# Tuning a minibinder against Rhodococcus 3-alpha-hydroxysteroid dehydrogenase

The binder covered a beta-strand edge and the neighboring helix on its target, 3-alpha-hydroxysteroid dehydrogenase from Rhodococcus. The strand offered backbone hydrogen bonds, and the helix a mix of nonpolar and charged side chains.

The target sequence, possibly one domain of the enzyme: MTDHDGRSALISGGAGQVGAAIAKALSEEGFGVLIGDLLEGEGNATASKLGDRVAFQRLDVTQPESWESAIDTAESTYGHLSVLVNNAGIIEPGSVQLQRPTQFKHVLNTNLYGAWLGIHCAAKSLTTAGGGAIVRVLSGQDR

The starting 78-residue minibinder: SRERRERLLELARNGDIEALARALAGEGVRVEYEQDEEFAEVRFTTPSGESVTFVFAASDAPERLRPVVHVFVRAFGI

Computed backbone of the complex, before any changes:
Amino acid sequence: MTDHDGRSALISGGAGQVGAAIAKALSEEGFGVLIGDLLEGEGNATASKLGDRVAFQRLDVTQPESWESAIDTAESTYGHLSVLVNNAGIIEPGSVQLQRPTQFKHVLNTNLYGAWLGIHCAAKSLTTAGGGAIVRVLSGQDR
Amino acid sequence: SRERRERLLELARNGDIEALARALAGEGVRVEYEQDEEFAEVRFTTPSGESVTFVFAASDAPERLRPVVHVFVRAFGI
């Protein structure tokens, strides 16, 4: 049975352990889930293991066109996008003096701009679905 | 465990945020819940500092708690 309840969810960072667990939970709640990640091998393997309610697509959270494509795929495959999960992120530990400018820019681009892009691109879909949810996952380093 | 997960999901289905918070406090999880007339926000924080924040319409609160708790429990193995 490949049925889902006509709601879709899109998860960034979905090839990782936390993203996969989120995909499983949403799938069990009836959503069709698209997991997005740069790690295509891991992402495809995860979607295959989780079943027909979960699909994978490569997603670069720093690129607007990548978000737009992922949203289109989630909606064409499973229905109106009702949940956006901002789970993708990187952690660059260390002081400002130890970080190179390119490392810091990379963290900002992924963790802030990428998350904002997801919300920006999904806003119309989430409001069209009669309201939706945005989930922000902050994992690891609590200082 | 599956039994603990099912109990937490039942509390979430009933919309009993105080009972959820007490149950999760036994696992070392902090639950922060705020709402106004338009939106509700819930944040779960593990002892190691991982957190999940959910923002949803306040009118949807009872219906949103079960998937939210399910996501958190699965994501962090509570």

In the binder's third strand, S51, T53 and V55 paired backbone to backbone with target L138, R136 and I134, while its third helix lay against the target helix. All structures and binding effects here were computed, so experiments might tell a different story. Each round changed the best binder so far, called the template.

## Round 1: G49P, E50D, F54V

In the binder's pairing strand, G49 and E50 grazed the target around L138 and G140, while F54 rested on target V135. These changes gave a binder predicted to be poorer than the template. It could not be placed reliably on the target, leaving the cause open.

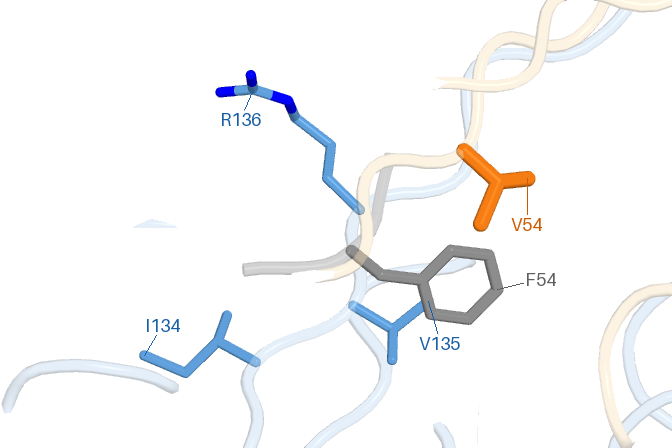
F54V, laid onto the template's pose beside target I134, V135 and R136, with the old side chain gray, the new one orange and target residues blue. Here and below, any dashes link polar atoms that lie close in one sampled model; the description keeps to bonds found in a majority of the models.

## Round 2: V52H, F54M, A75P

Binder V52 and F54 lay by target V135, and A75 brushed target V18, A21 and I22. Relative to the template, predicted affinity was lowered. No dependable pose emerged; proline may have disturbed the binder's helix, but it was not tested alone.

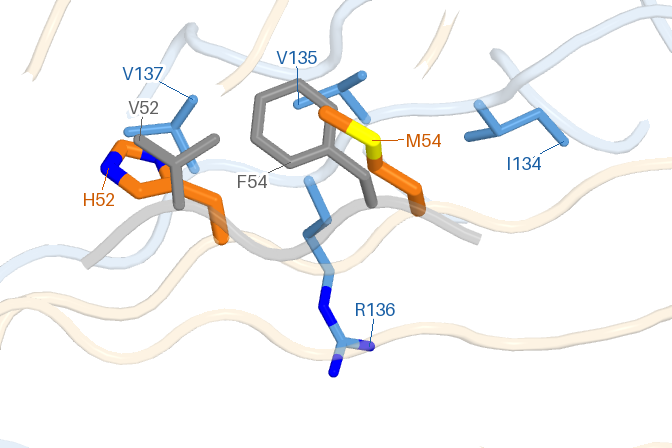
F54M and V52H beside target I134 through V137.

## Round 3: H70E

On the binder's third helix, H70 leaned on target A25 and E28 and hydrogen-bonded to E28 and E29. H70E weakened modelled binding. Its placement was uncertain, but a glutamate facing two target glutamates would plausibly trade hydrogen bonds for repulsion.

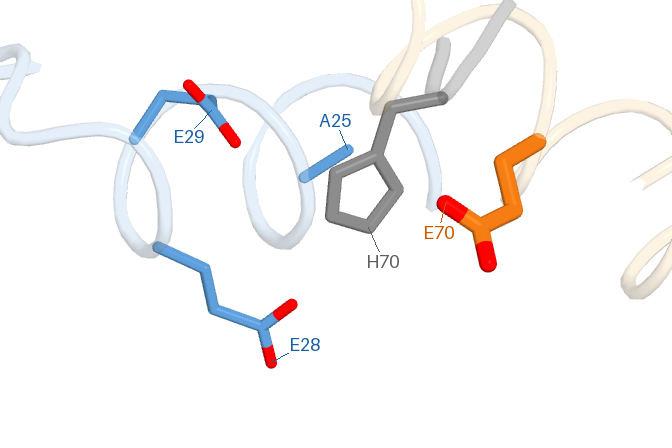
H70E with target A25, E28 and E29.

## Round 4: P67N

Binder P67, a helical turn earlier, sat against target E29. The P67N change compromised predicted affinity. Without a trustworthy pose, one can only suspect that proline's rigid ring helped set the local shape.

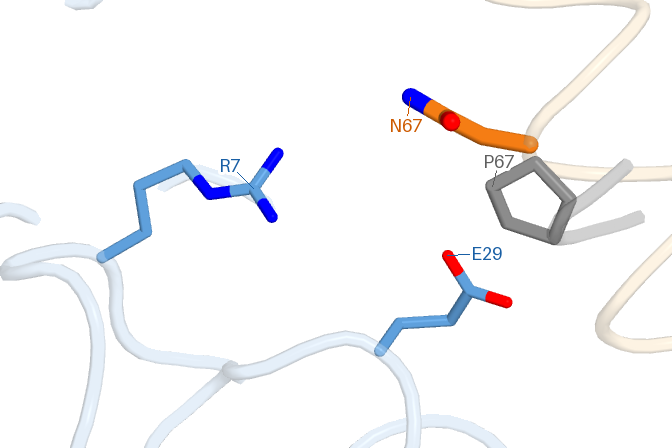
P67N with target R7 and E29.

## Round 5: F54H, H70N, A75T

Binder F54 met target V135, H70 engaged target E28 and E29, and A75 skimmed the target helix. The computed result was a large regression from the template. No clear pose formed. Losing histidine's hydrogen bonds may have contributed, though the three effects could not be separated.

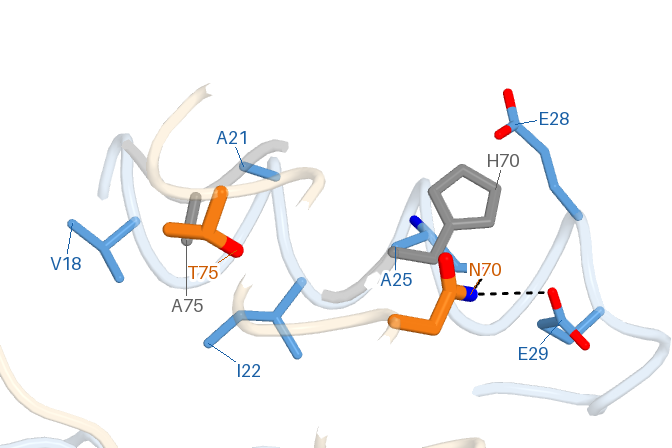
H70N and A75T with target V18, A21, I22, A25, E28 and E29.

## Round 6: S51A, V71I, F76Y

Binder S51 paired with target L138, V71 nestled against target I22 and L26, and F76 lightly touched target V18 and V137. With these changes, predicted binding got worse. The complex was poorly defined, so crowding by the larger isoleucine remained only a guess.

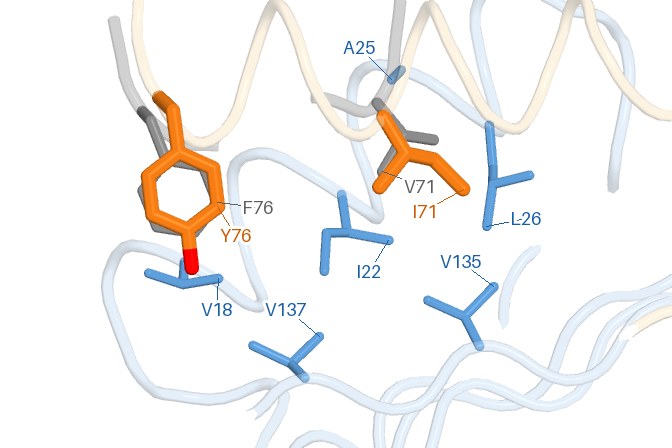
V71I and F76Y with target V18, I22, L26 and V137.

## Round 7: D60R

D60, in the loop after the binder's pairing strand, had no lasting contact with the target. D60R was predicted to make a far better binder, and it became the template.

The arginine just reached the target loop at A129, G130 and G131. Such light contact hardly explained so large a gain, although a long hydrogen-bond donor may suit exposed backbone carbonyls better than a short acid does.

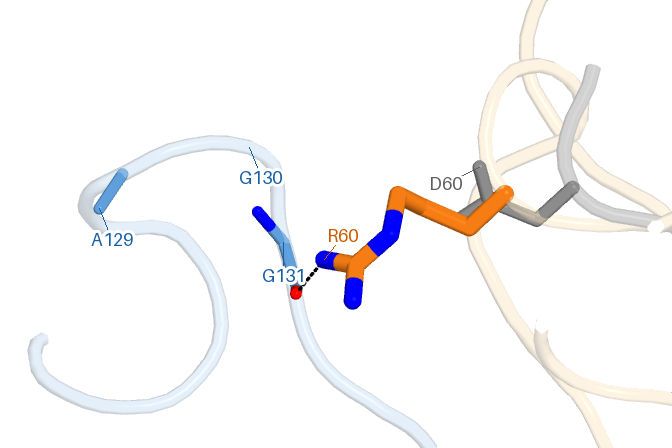
D60R beside target A129, G130 and G131.

## Round 8: S51F

Consider S51F, at a binder position that held target L138 through its backbone. Computed affinity fell below the template's.

The hydrogen bond survived and the ring settled on L138. Binder E50 also gained a hydrogen bond to the backbone of target G140, and binder F76 met target S139. These added contacts did not explain the loss, a warning against judging by contacts alone.

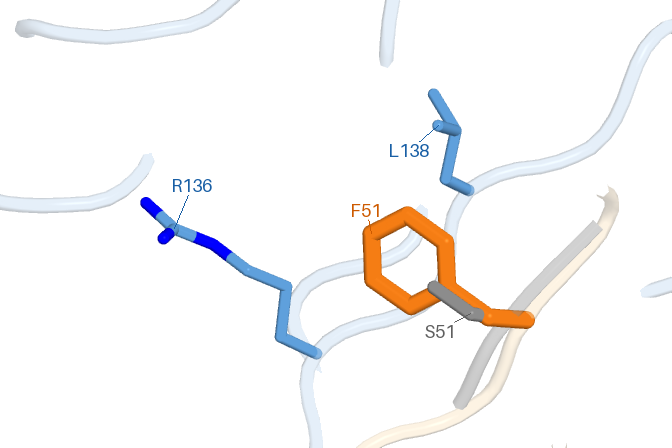
S51F with target R136 and L138.

## Round 9: F56G, R74L, F76I

Binder F56 rested on target A133, and F76 grazed target V137. Binder R74 stretched across target A21, K24 and A25 and formed a salt bridge with E28. Together the changes greatly weakened predicted binding.

No reliable pose remained. Leucine cannot form that bridge, and glycine has no side chain to cover A133, so either loss could have mattered.

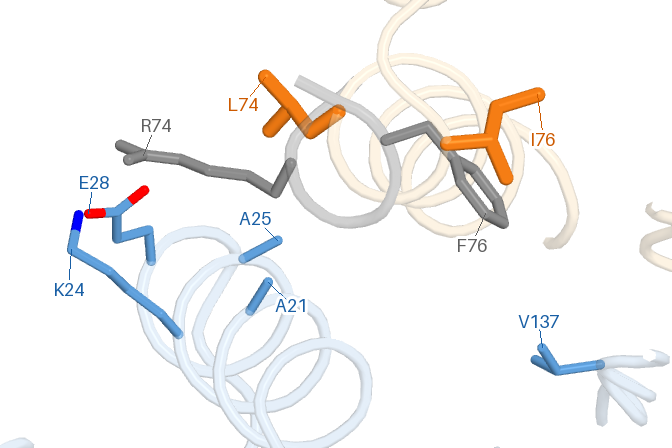
R74L and F76I with target A21, K24, A25, E28 and V137.

## Round 10: V52T, R60A, P67I

Binder V52 brushed target V135 through V137, R60 reached the target's glycine-rich loop, and P67 met target E29. The combination severely compromised predicted affinity.

I67 added contact with target F31, and binder V71 with target A25, but binder R66, H70 and R74 lost their packing against target E29, A25 and A21, respectively. T52 and A60 kept only faint contacts. Giving up the arginine from round 7 probably hurt, and the helix may also have shifted.

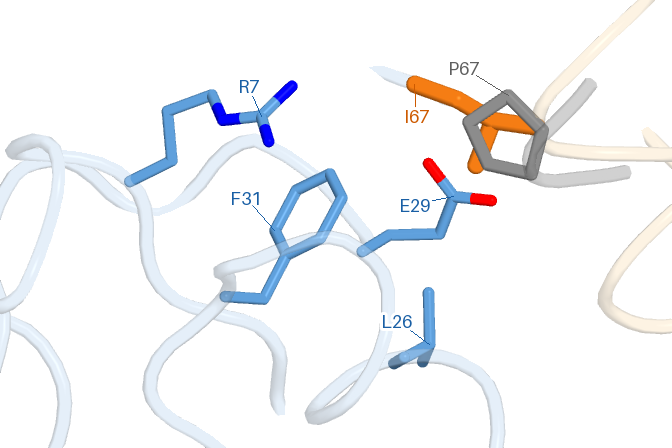
P67I with target R7, L26, E29 and F31.

## Round 11: A57P

A57, late in the binder's pairing strand, skimmed target G130 and G132. The prediction for A57P was a regression from the template. Proline pressed against target G131, but that contact apparently did not repay some other cost, perhaps its constraint on the backbone.

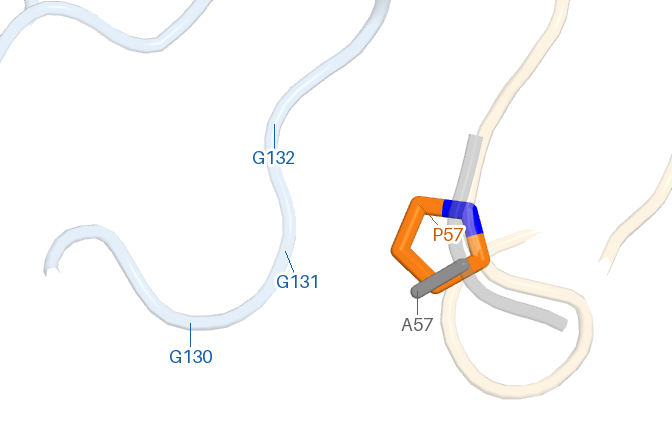
A57P beside target G130, G131 and G132.

## Round 12: V52I, A57P, R64F

Binder V52 and A57 touched the target only lightly, while R64, in the third helix, sat near the like-charged target R7. When it came to this trio, modelled binding got far better, and all three changes entered the template.

I52 packed against target V135 and V137, P57 against G131, and F64 against G132 and A133; binder P67 also gained target F31. Fuller nonpolar packing and relief of charge repulsion were plausible reasons. Since A57P alone had fared worse, the gain presumably depended on one or both of its companions.

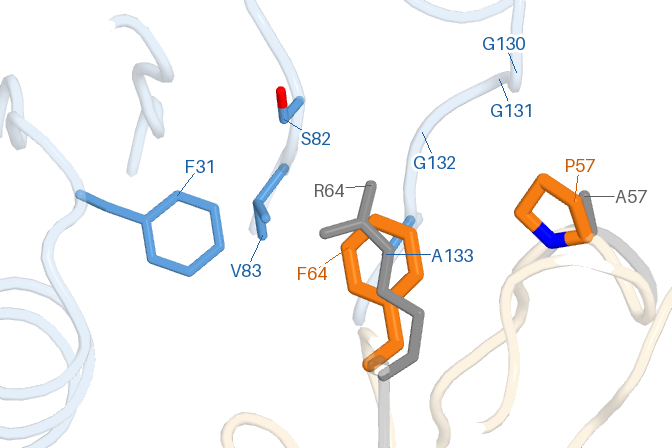
R64F and A57P with target F31, S82, V83 and G130 through A133.

## Round 13: E50M, A75R, F76Y

Binder E50 now lay against target S139, A75 grazed target V18, A21 and I22, and F76 brushed target V137. The changes yielded a binder expected to be poorer than the template.

M50 kept target S139, R75 leaned on target V18 and binder P57 gained target G132. However, Y76 made no stable contact and binder I52 lost its packing on target V135. No single cause stood out.

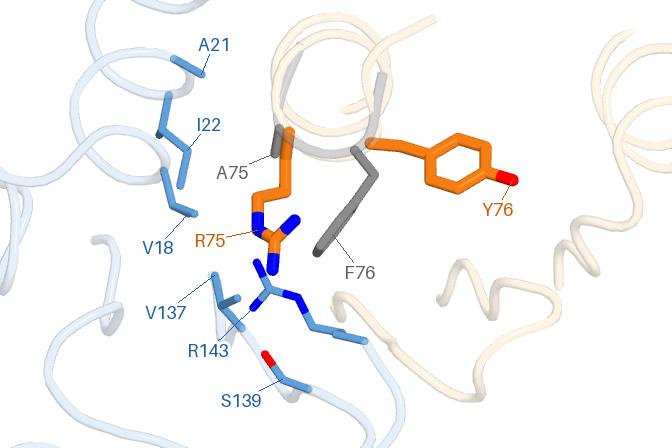
A75R and F76Y with target V18, A21, I22, V137, S139 and R143.

## Round 14: F54G, E63R, F76V

Binder F54 covered target V135, E63 in the third helix formed a salt bridge with target R7, and F76 skimmed target V137. Relative to the template, predicted affinity was raised, and all three changes were carried forward.

G54 only grazed target I134 and V135, R63 and V76 had no steady partners, and binder I52 lost its packing on V135. The one gain was binder F64 against target V83. Removing bulk may have let F64 seat more deeply, but the contacts explained this result poorly.

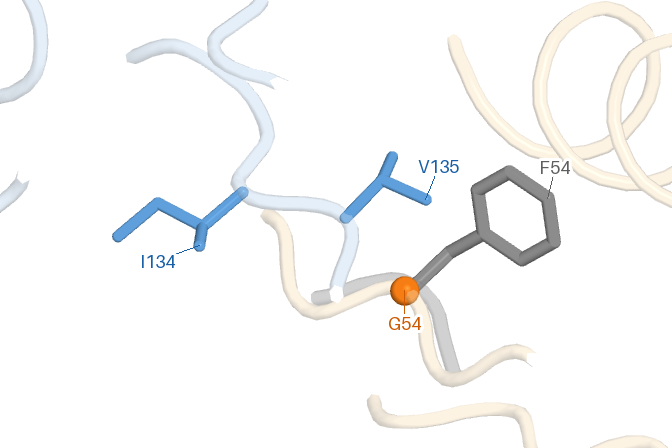
F54G beside target I134 and V135.

## Round 15: L9G, G49D, R74K

L9, in the binder's first helix, made no regular target contact. Binder G49 brushed target L138 through G140, and R74 bridged to target E28. The changes weakened computed binding.

K74 still lay on target A21 and A25 near the positive K24, but the salt bridge was gone, suggesting that charge alone could not substitute for arginine's reach. D49 only grazed target L138, and G9, still without a target contact, might have loosened the binder's fold.

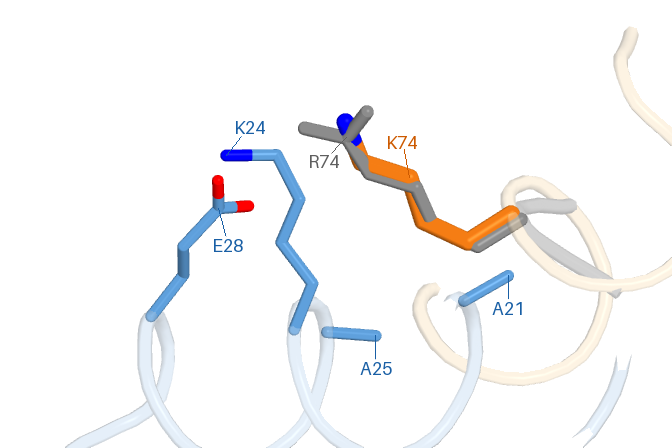
R74K with target A21, K24, A25 and E28.

## Round 16: S51N

Binder S51 still paired with target L138. The S51N change left predicted affinity about the same, and the template was kept. Asparagine preserved the backbone hydrogen bond, and its side chain apparently added little.

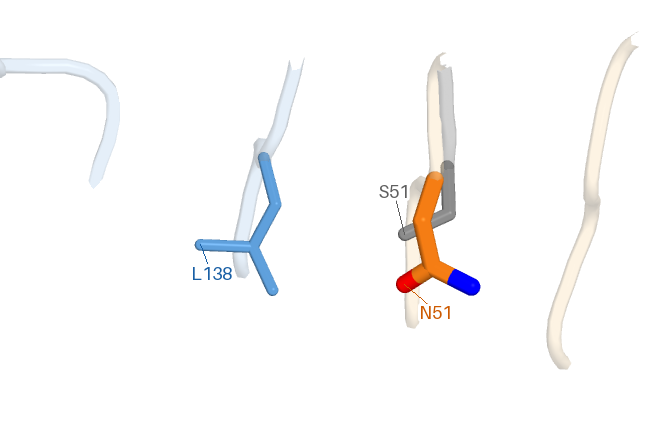
S51N beside target L138.

## The best design and what the target wanted

The best design came from round 14 and carried V52I, F54G, A57P, D60R, E63R, R64F and F76V. It was predicted to bind far better than the start, with a confidently modelled interface.

Its sequence: SRERRERLLELARNGDIEALARALAGEGVRVEYEQDEEFAEVRFTTPSGESITGVFPASRAPRFLRPVVHVFVRAVGI

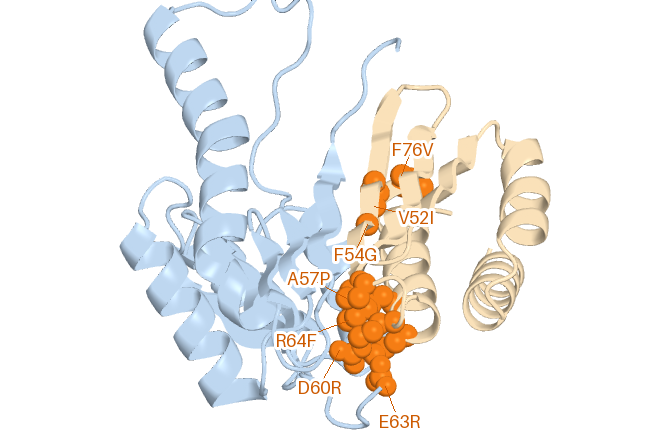
The final complex, with the target pale blue, the binder pale orange and side chains that differ from the start as orange spheres.

The predictions favored a binder strand whose positions 51, 53 and 55 paired with target L138, R136 and I134. Serine or asparagine served at 51, while nonpolar I52 and F56 covered target V137 and A133. A large side chain at 54 was dispensable, at least in the final setting.

Arginine at binder position 60 was the only gain isolated by a single change, and it ultimately hydrogen-bonded to the backbone of target A129 and G131. The favored design also placed an aromatic ring at 64 against target V83, G132 and A133. Along the binder's helix, it kept P67 against target E29 and F31, a compact nonpolar V71 against target I22 and L26, and R66, H70 and R74 as partners for the acidic target E28 and E29.

Single changes argued against an acid at binder position 70, asparagine at 67, phenylalanine at 51 and an unaccompanied proline at 57. Less directly, combined changes suggested that the predictions favored leaving F56, R74 and the small A75 in place.